The target was a Rap1a/Tai family immunity protein from Pseudomonas.

Target sequence: MRAKIALAFALLGALAPPCNAATGPQLINDGRTLLSACKSFLDTAGGKPSDAENFFFFEMGQCIGVIGGVKATMQSLNGSLEEDMRTCFPESAMKIGQNVRTVVDYLKAHPDVLALDSSMLTMIALHSAYPCKE

Starting minibinder sequence: MSEEAREMVEELERRAEEYLRKNAGKKSAMELIVVDFVFSLLIQLVEDGFVTIEEARELAESIENGDKQAILPYLV

All structures and outcomes here were predicted by computation, and none was measured in an assay.

## Step 1: E31D+Q69F

With E31D+Q69F in the binder, predicted binding was stronger. On helix 4, Q69 had touched only target F57, whereas F69 lay against target T44, S50, E53, F56 and F57. On helix 2, D31 formed a hydrogen bond to target N54, which E31 had only grazed, although binder F37 lost contact with target M60. An aromatic ring probably suited the neighboring target phenylalanines, but either replacement could have contributed. This design became the parent.

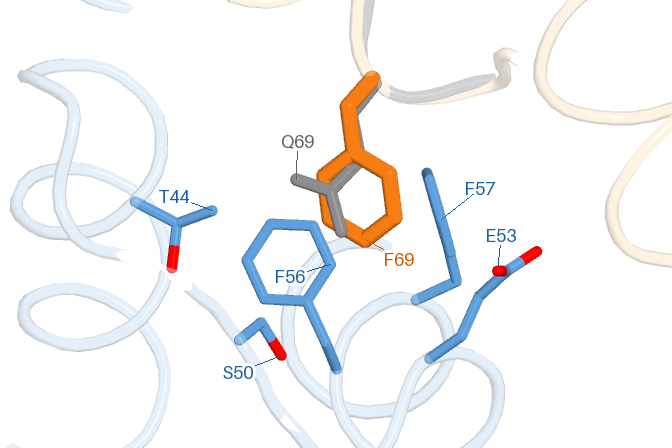
Binder Q69F, with the old side chain in gray, the new one in orange, and target T44, S50, E53, F56 and F57 in blue. Only one of the repeated predictions is pictured each time, with dashes for its possible hydrogen bonds; the discussion ignores those that don't recur across predictions.

## Step 2: V34A+L41N+F69R

The modelled interface deteriorated sharply with V34A+L41N+F69R, and the binder could no longer be placed with confidence. In the parent, V34 had rested on target F57, L41 had brushed target M60, and F69 had covered the patch around target F56. All three replacements reduced hydrophobic surface, a plausible cause of the loss. The parent was kept.

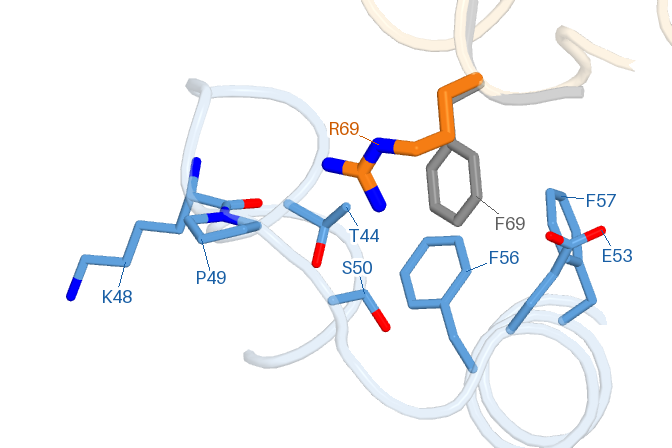
Binder F69R, laid onto the parent's pose, near target T44, E53, F56 and F57.

## Step 3: Q44R+D48N+Y74F

Q44R+D48N+Y74F made predicted binding much weaker. Binder position 44 had no lasting target contact in either form. N48 gave up the contact of D48 with target A93, and binder F50 also left A93. Meanwhile, F74 made a backbone hydrogen bond to target K95, which Y74 had only skimmed, and binder F37 regained target M60. The losses at A93 may have outweighed these gains.

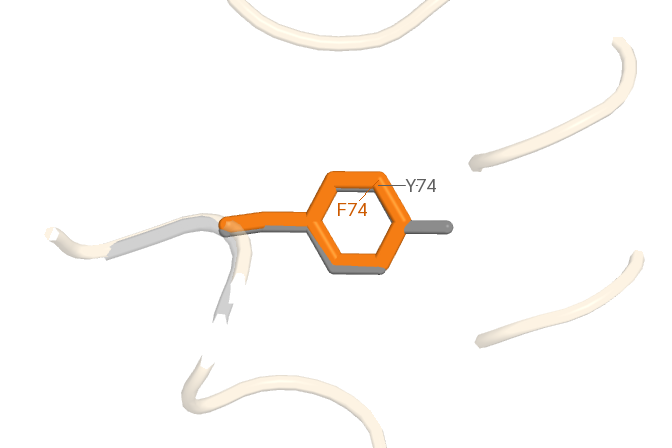
Binder Y74F, with the parent laid onto the new pose and no target residue close enough to be drawn.

## Step 4: K68A+V76F

After K68A+V76F, predicted binding was weaker. In the binder loop before helix 4, A68 still touched target F57 but could not keep the lysine's salt bridge to target E53. At the C-terminus, F76 retained the valine's contacts with target F41, A45 and G97 and added L42 and R101. Binder F69 reached target P49, while binder D48 and F50 left target A93. The added packing apparently did not repay the losses.

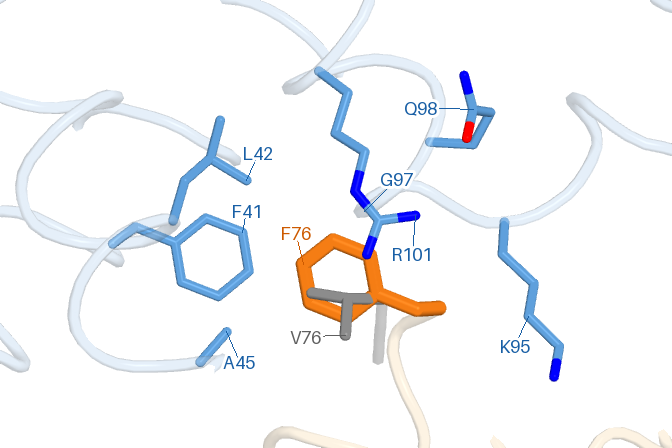
Binder V76F among target F41, L42, A45, G97 and R101.

## Step 5: V38A+L75I

V38A+L75I caused a large deterioration of the modelled interface and left no reliable bound arrangement. V38 on helix 2 had met target F57, while L75 on helix 4 had lain against target F41 and shared a backbone hydrogen bond with target G97. Alanine may have been too short, and isoleucine, which branches nearer the backbone than leucine, may have fitted poorly.

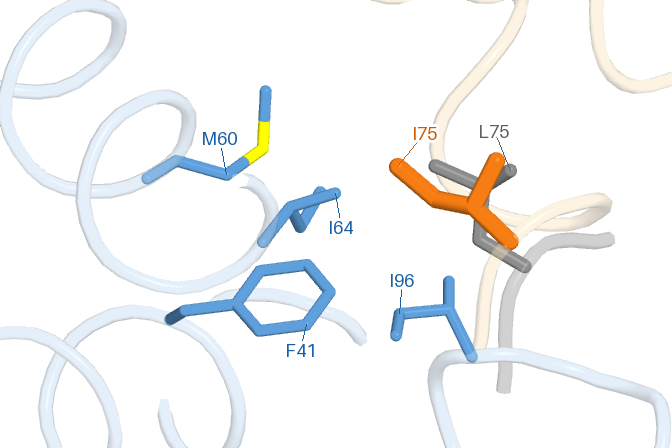
Binder L75I beside target F41, M60, I64 and I96.

## Step 6: M8L+M30F+D36E

The modelled interface improved with M8L+M30F+D36E. On helix 2, F30 kept the methionine's contact with target N54 and also reached target F58, allowing one aromatic ring to pack against another. Binder positions 8, on helix 1, and 36, on helix 2, had no persistent target contact before or after. F30 offered the most visible explanation, although the other replacements may have helped by stabilizing their helices. This design became the new parent.

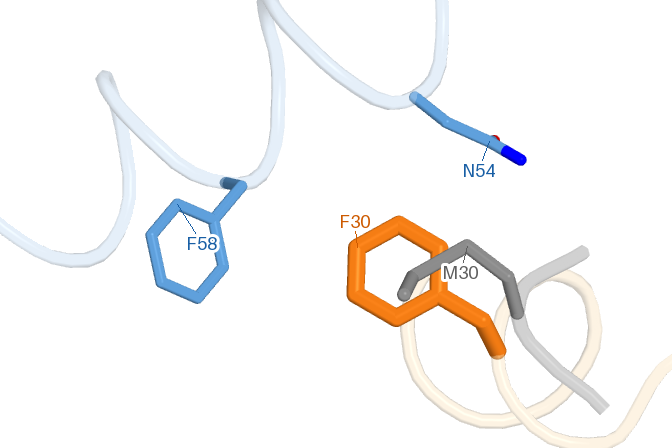
Binder M30F next to target N54 and F58.

## Step 7: F50K+K68E+V76I

Predicted binding was far weaker with F50K+K68E+V76I, and the binder's position became uncertain. Its loop residue F50 had covered target A93, M94 and K95, K68 had paired with target E53, and V76 had nestled against target F41, A45 and G97. In that arrangement, K50 would sit near target K95 and E68 near target E53, so repulsion between like charges was a possible cause.

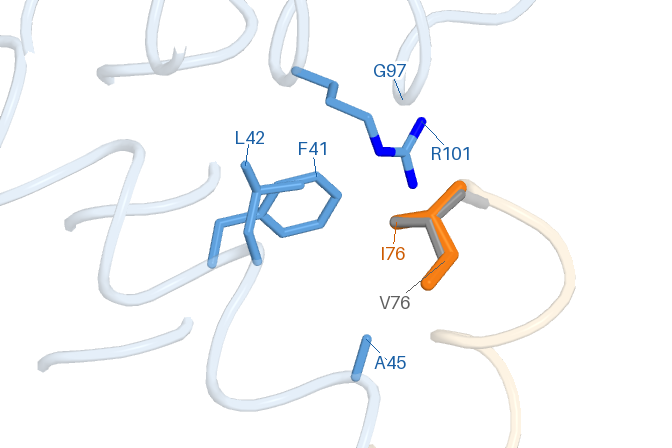
Binder V76I with target F41, L42, A45, G97 and R101.

## Step 8: F50M+F69W

F50M+F69W greatly weakened predicted binding. M50 held target K95 but let go of A93 and M94. W69 kept most of the phenylalanine's partners, exchanged target S50 for P49, and formed a hydrogen bond to target E53. Despite new contacts from binder V34 and L75, binder L72 lost target T44 and A45, and binder D48 lost target A93. The larger ring may have displaced helix 4 while the flexible methionine loosened the loop.

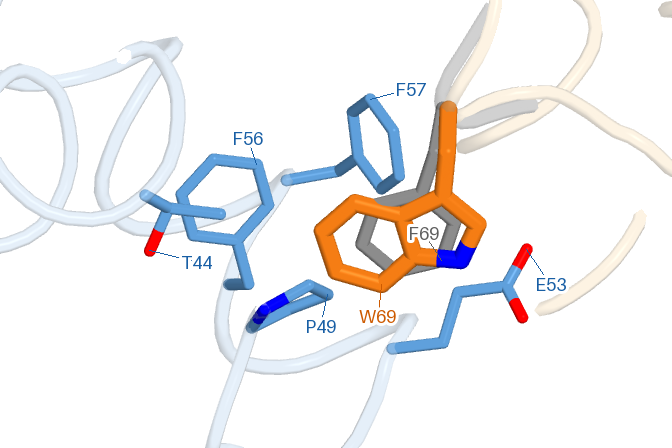
Binder F69W, with the parent laid onto the new pose, near target T44, P49, E53, F56 and F57.

## Step 9: F50Y+K68G

With F50Y+K68G, the modelled interface deteriorated severely. Y50 stayed on target K95 and formed a hydrogen bond to the backbone of target A93, but no longer packed against A93 or M94. G68 offered target E53 a backbone hydrogen bond in place of the salt bridge and lost target F57. Binder F37 and L72 gained F57, but binder Y74 and V76 lost their backbone bonds to K95. The new interactions seemed poor substitutes for the old.

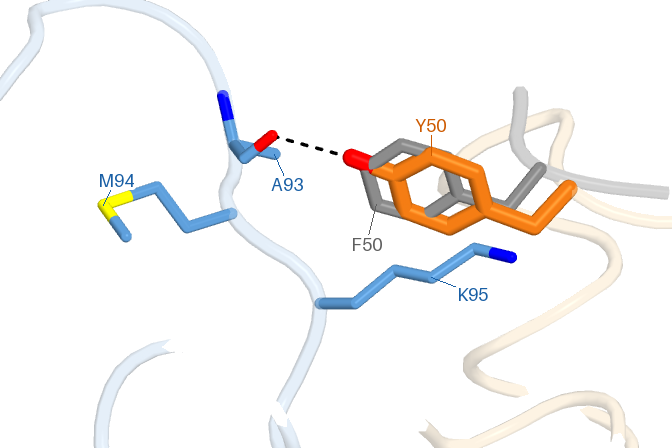
Binder F50Y beside target A93, M94 and K95.

## Step 10: F50M+K68R+L75H

The replacements F50M+K68R+L75H gave much weaker predicted binding and no dependable model of the complex. R68 preserved the charge that had paired with target E53. However, M50 removed the ring that had covered target A93 to K95, and H75 put a more polar group where leucine had met target F41. Poorer hydrophobic packing was a likely contributor.

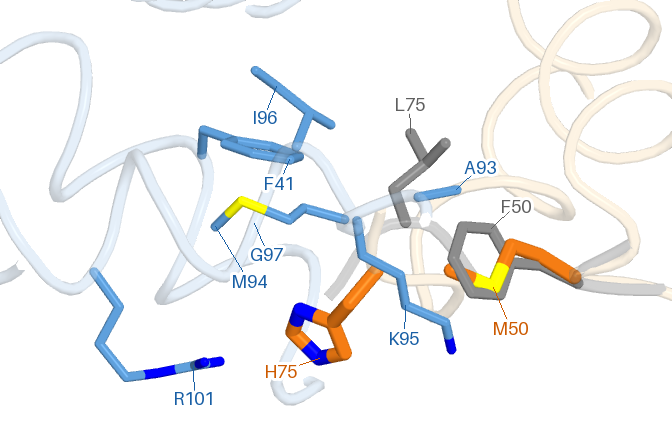
Binder L75H and F50M, laid onto the parent's pose, near target F41, A93, M94, K95 and G97.

## Step 11: F50V+V76Q

A steep deterioration of the modelled interface followed F50V+V76Q. V50 made no stable target contact, probably because it lacked the reach of phenylalanine. Q76 still touched target F41 and formed a hydrogen bond to its backbone, but lost target A45, G97 and K95. The binder shifted, with its D48 leaving target A93 and its F69 leaving target T44 and S50.

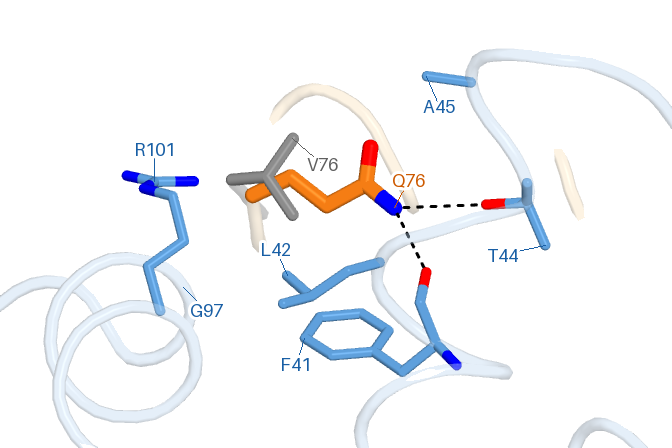
Binder V76Q among target F41, T44, A45, G97 and R101.

## Step 12: F30L+V34M+D48N

F30L+V34M+D48N left predicted binding far weaker, with no trustworthy placement of the binder. These helix 2 positions had spanned the interface: F30 on target N54 and F58, V34 on target F57, and D48 on target A93. D48N had also accompanied a large loss in step 3, which hinted that the aspartate mattered, but neither step isolated it.

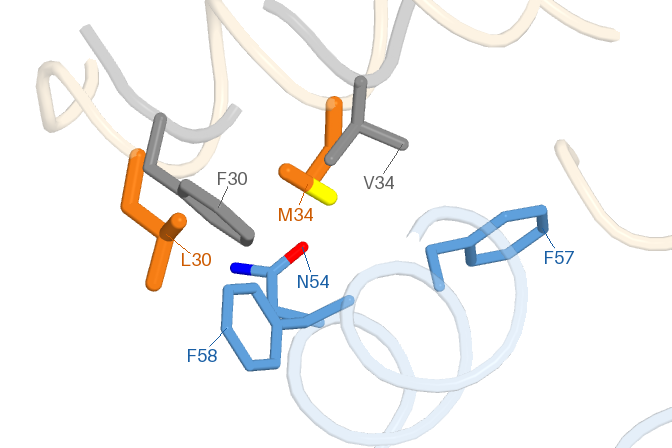
Binder V34M and F30L with target N54, F57 and F58.

## Step 13: V34I+K68R+L75F

Under V34I+K68R+L75F, the modelled interface deteriorated greatly, and no convincing complex emerged. Each replacement kept its chemical class but added bulk, where V34 had met target F57, K68 target E53 and F57, and L75 target F41. These sites may have had little spare room, although there were no reliable new contacts to confirm it.

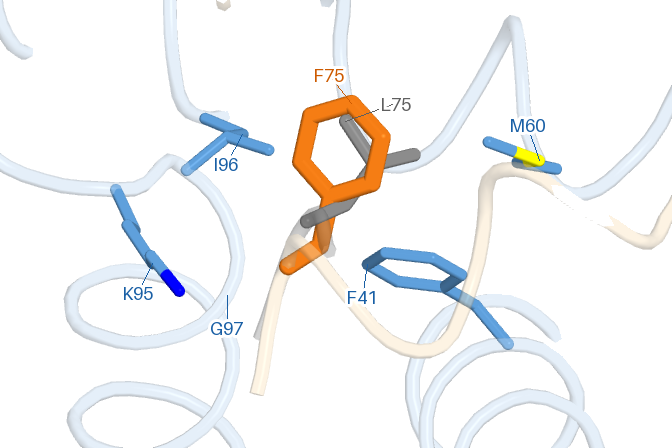
Binder L75F, laid onto the parent's pose, near target F41, M60, K95, I96 and G97.

## Step 14: V34I+L72N+Y74I

Much weaker predicted binding resulted from V34I+L72N+Y74I, and the binding mode was unresolved. On helix 4, L72 had fitted among target T44, A45, F56 and M60, a largely nonpolar site where an asparagine amide would probably be poorly satisfied. The isoleucines might also have disturbed the contact of V34 with target F57 or the backbone bond of Y74 to target K95.

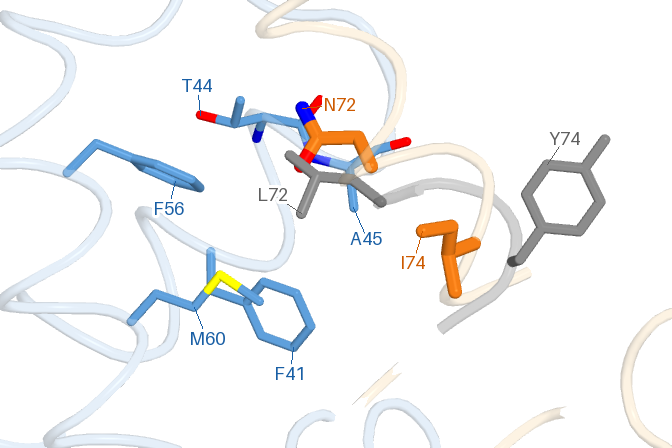
Binder L72N and Y74I, laid onto the parent's pose, near target F41, T44, A45, F56 and M60.

## Step 15: F30T+V76D

The modelled interface deteriorated substantially with F30T+V76D. T30 kept target N54 but lost F58. D76 formed a salt bridge with target R101 while giving up the valine's packing against target F41, A45 and G97. Binder positions 74 and 76 also lost their backbone bonds to target K95. The new charge pair apparently could not offset losses at both ends of the interface.

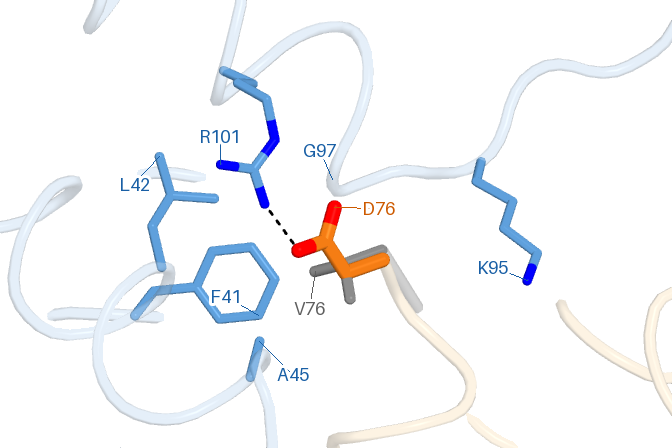
Binder V76D near target F41, A45, K95, G97 and R101.

## Step 16: D31G+F37L+F50S

D31G+F37L+F50S weakened predicted binding drastically, and the binder had no well-defined position. D31 had only grazed target N54, but glycine could have destabilized helix 2. F37 had lain over target G61, whose lack of a side chain leaves room for a ring, and F50 had covered target A93 to K95. Removing either ring could also have been costly.

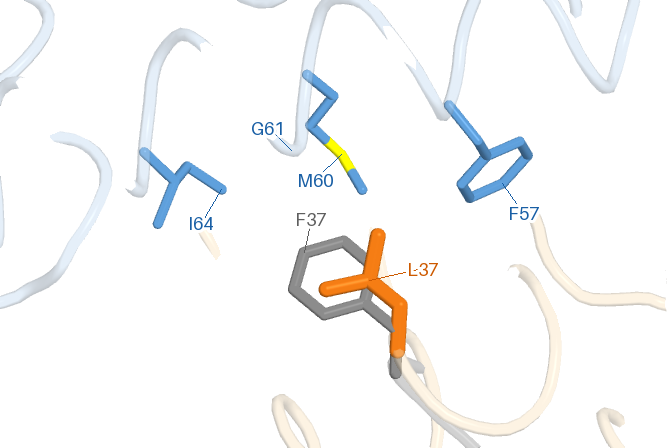
Binder F37L beside target F57, M60, G61 and I64.

## Step 17: D31V+V34T+V76D

With D31V+V34T+V76D, predicted binding was much weaker. Like their predecessors, V31 brushed target N54 and T34 rested on target F57. D76 again paired with target R101, this time keeping target A45 and the backbone bond to K95, but it still lost F41 and G97. Binder F69 moved from target T44 and S50 toward P49, and binder L72 also left T44. A charged side chain at position 76 may have seated helix 4 less well.

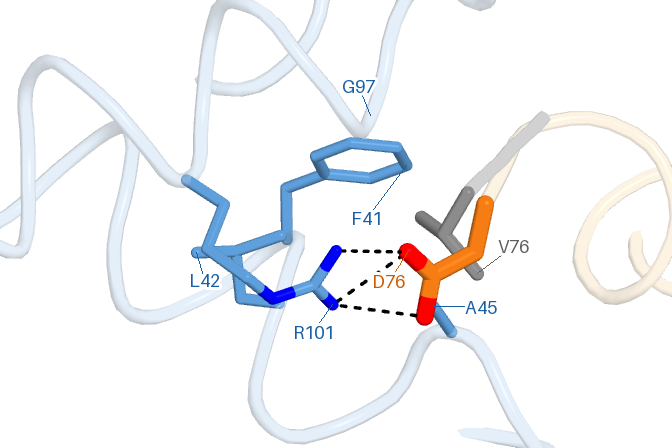
Binder V76D with target F41, L42, A45, G97 and R101.

## Step 18: F30V+D31S+F69W

F30V+D31S+F69W produced a pronounced deterioration of the modelled interface. V30 retained target N54 but not F58, S31 remained at the edge of N54, and W69 touched the same target residues as F69. Binder V76 lost its backbone bond to target K95. Losing F58 may have mattered, but these modest changes did not fully explain so large an effect.

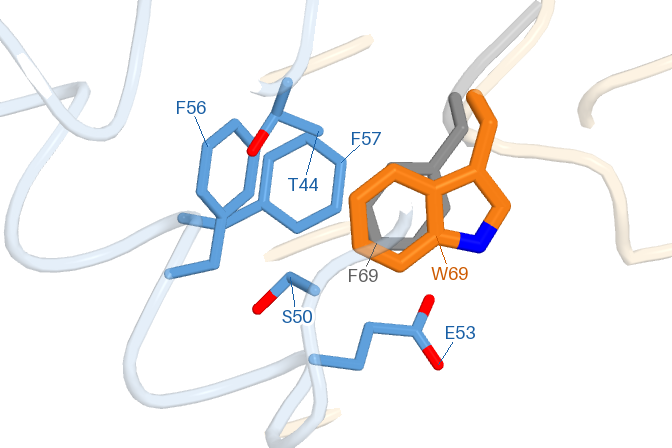
Binder F69W among target T44, S50, E53, F56 and F57.

## Step 19: D31Y+F37L+F69V

Predicted binding became weaker with D31Y+F37L+F69V. Y31 found no steady partner, and L37 met target M60 instead of G61. V69 touched only target P49, abandoning the broad patch covered by phenylalanine. The salt bridge from binder K68 to target E53 and the backbone bond from binder V76 to target K95 also disappeared. Binder L72 and P73 gained contact with P49, which perhaps cushioned the loss.

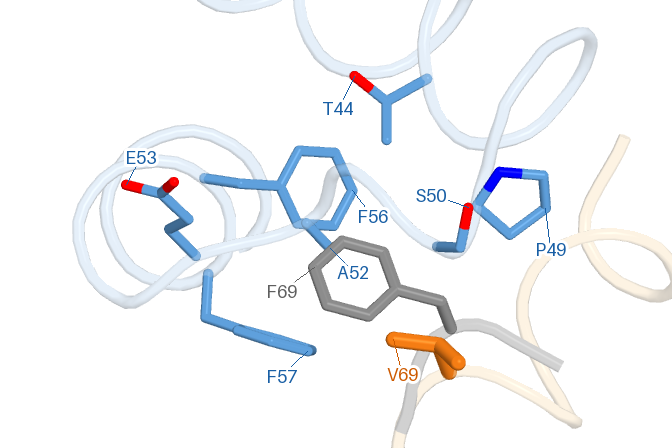
Binder F69V near target T44, P49, S50, E53, F56 and F57.

## The resulting design

The best design was the parent made in step 6, carrying M8L+M30F+E31D+D36E+Q69F. Its interface was modelled with confidence, and its predicted binding was far stronger than that of the starting design.

Final sequence: MSEEARELVEELERRAEEYLRKNAGKKSAFDLIVVEFVFSLLIQLVEDGFVTIEEARELAESIENGDKFAILPYLV

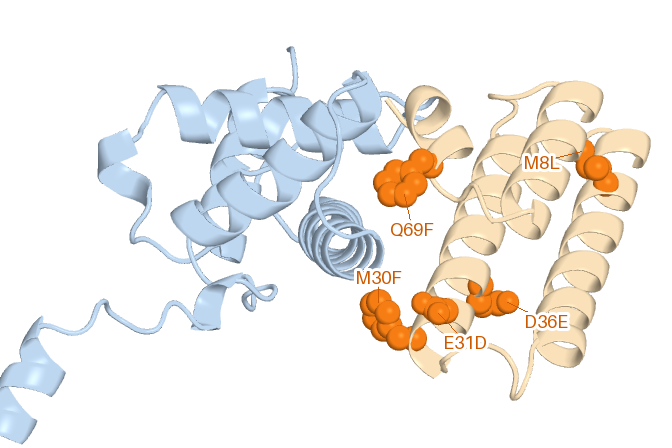
The whole final complex, with the target in pale blue, the binder in pale orange, and side chains that differ from the start as orange spheres.

## What the predictions favored

Because replacements were always made in groups, the preferences of single positions remained inferences. Overall, the predictions favored closely fitted hydrophobic side chains over the target's phenylalanine-rich helices. On binder helix 2, this meant a ring at position 30 to reach target F58, compact valines at 34 and 38 against target F57, and phenylalanine at 37 over target G61.

On helix 4 and the C-terminus, they favored phenylalanine at 69 beside target F56 and F57, leucines at 72 and 75, and valine at 76, together covering target F41, T44, A45 and M60. The backbone of binder residues 74 to 76 added hydrogen bonds to target K95 and G97. Elsewhere, the preferred binder had D48 against target A93, F50 across the target loop from A93 to K95, and a positive K68 opposite target E53.

The predictions argued against designs that shrank the hydrophobic contacts or made them polar, replaced binder F50, or removed the charge at 68. Extra bulk was no safer, since both variants with tryptophan at 69 fared much worse. They also favored preserving existing packing over trading it for a new hydrogen bond or a salt bridge to target R101.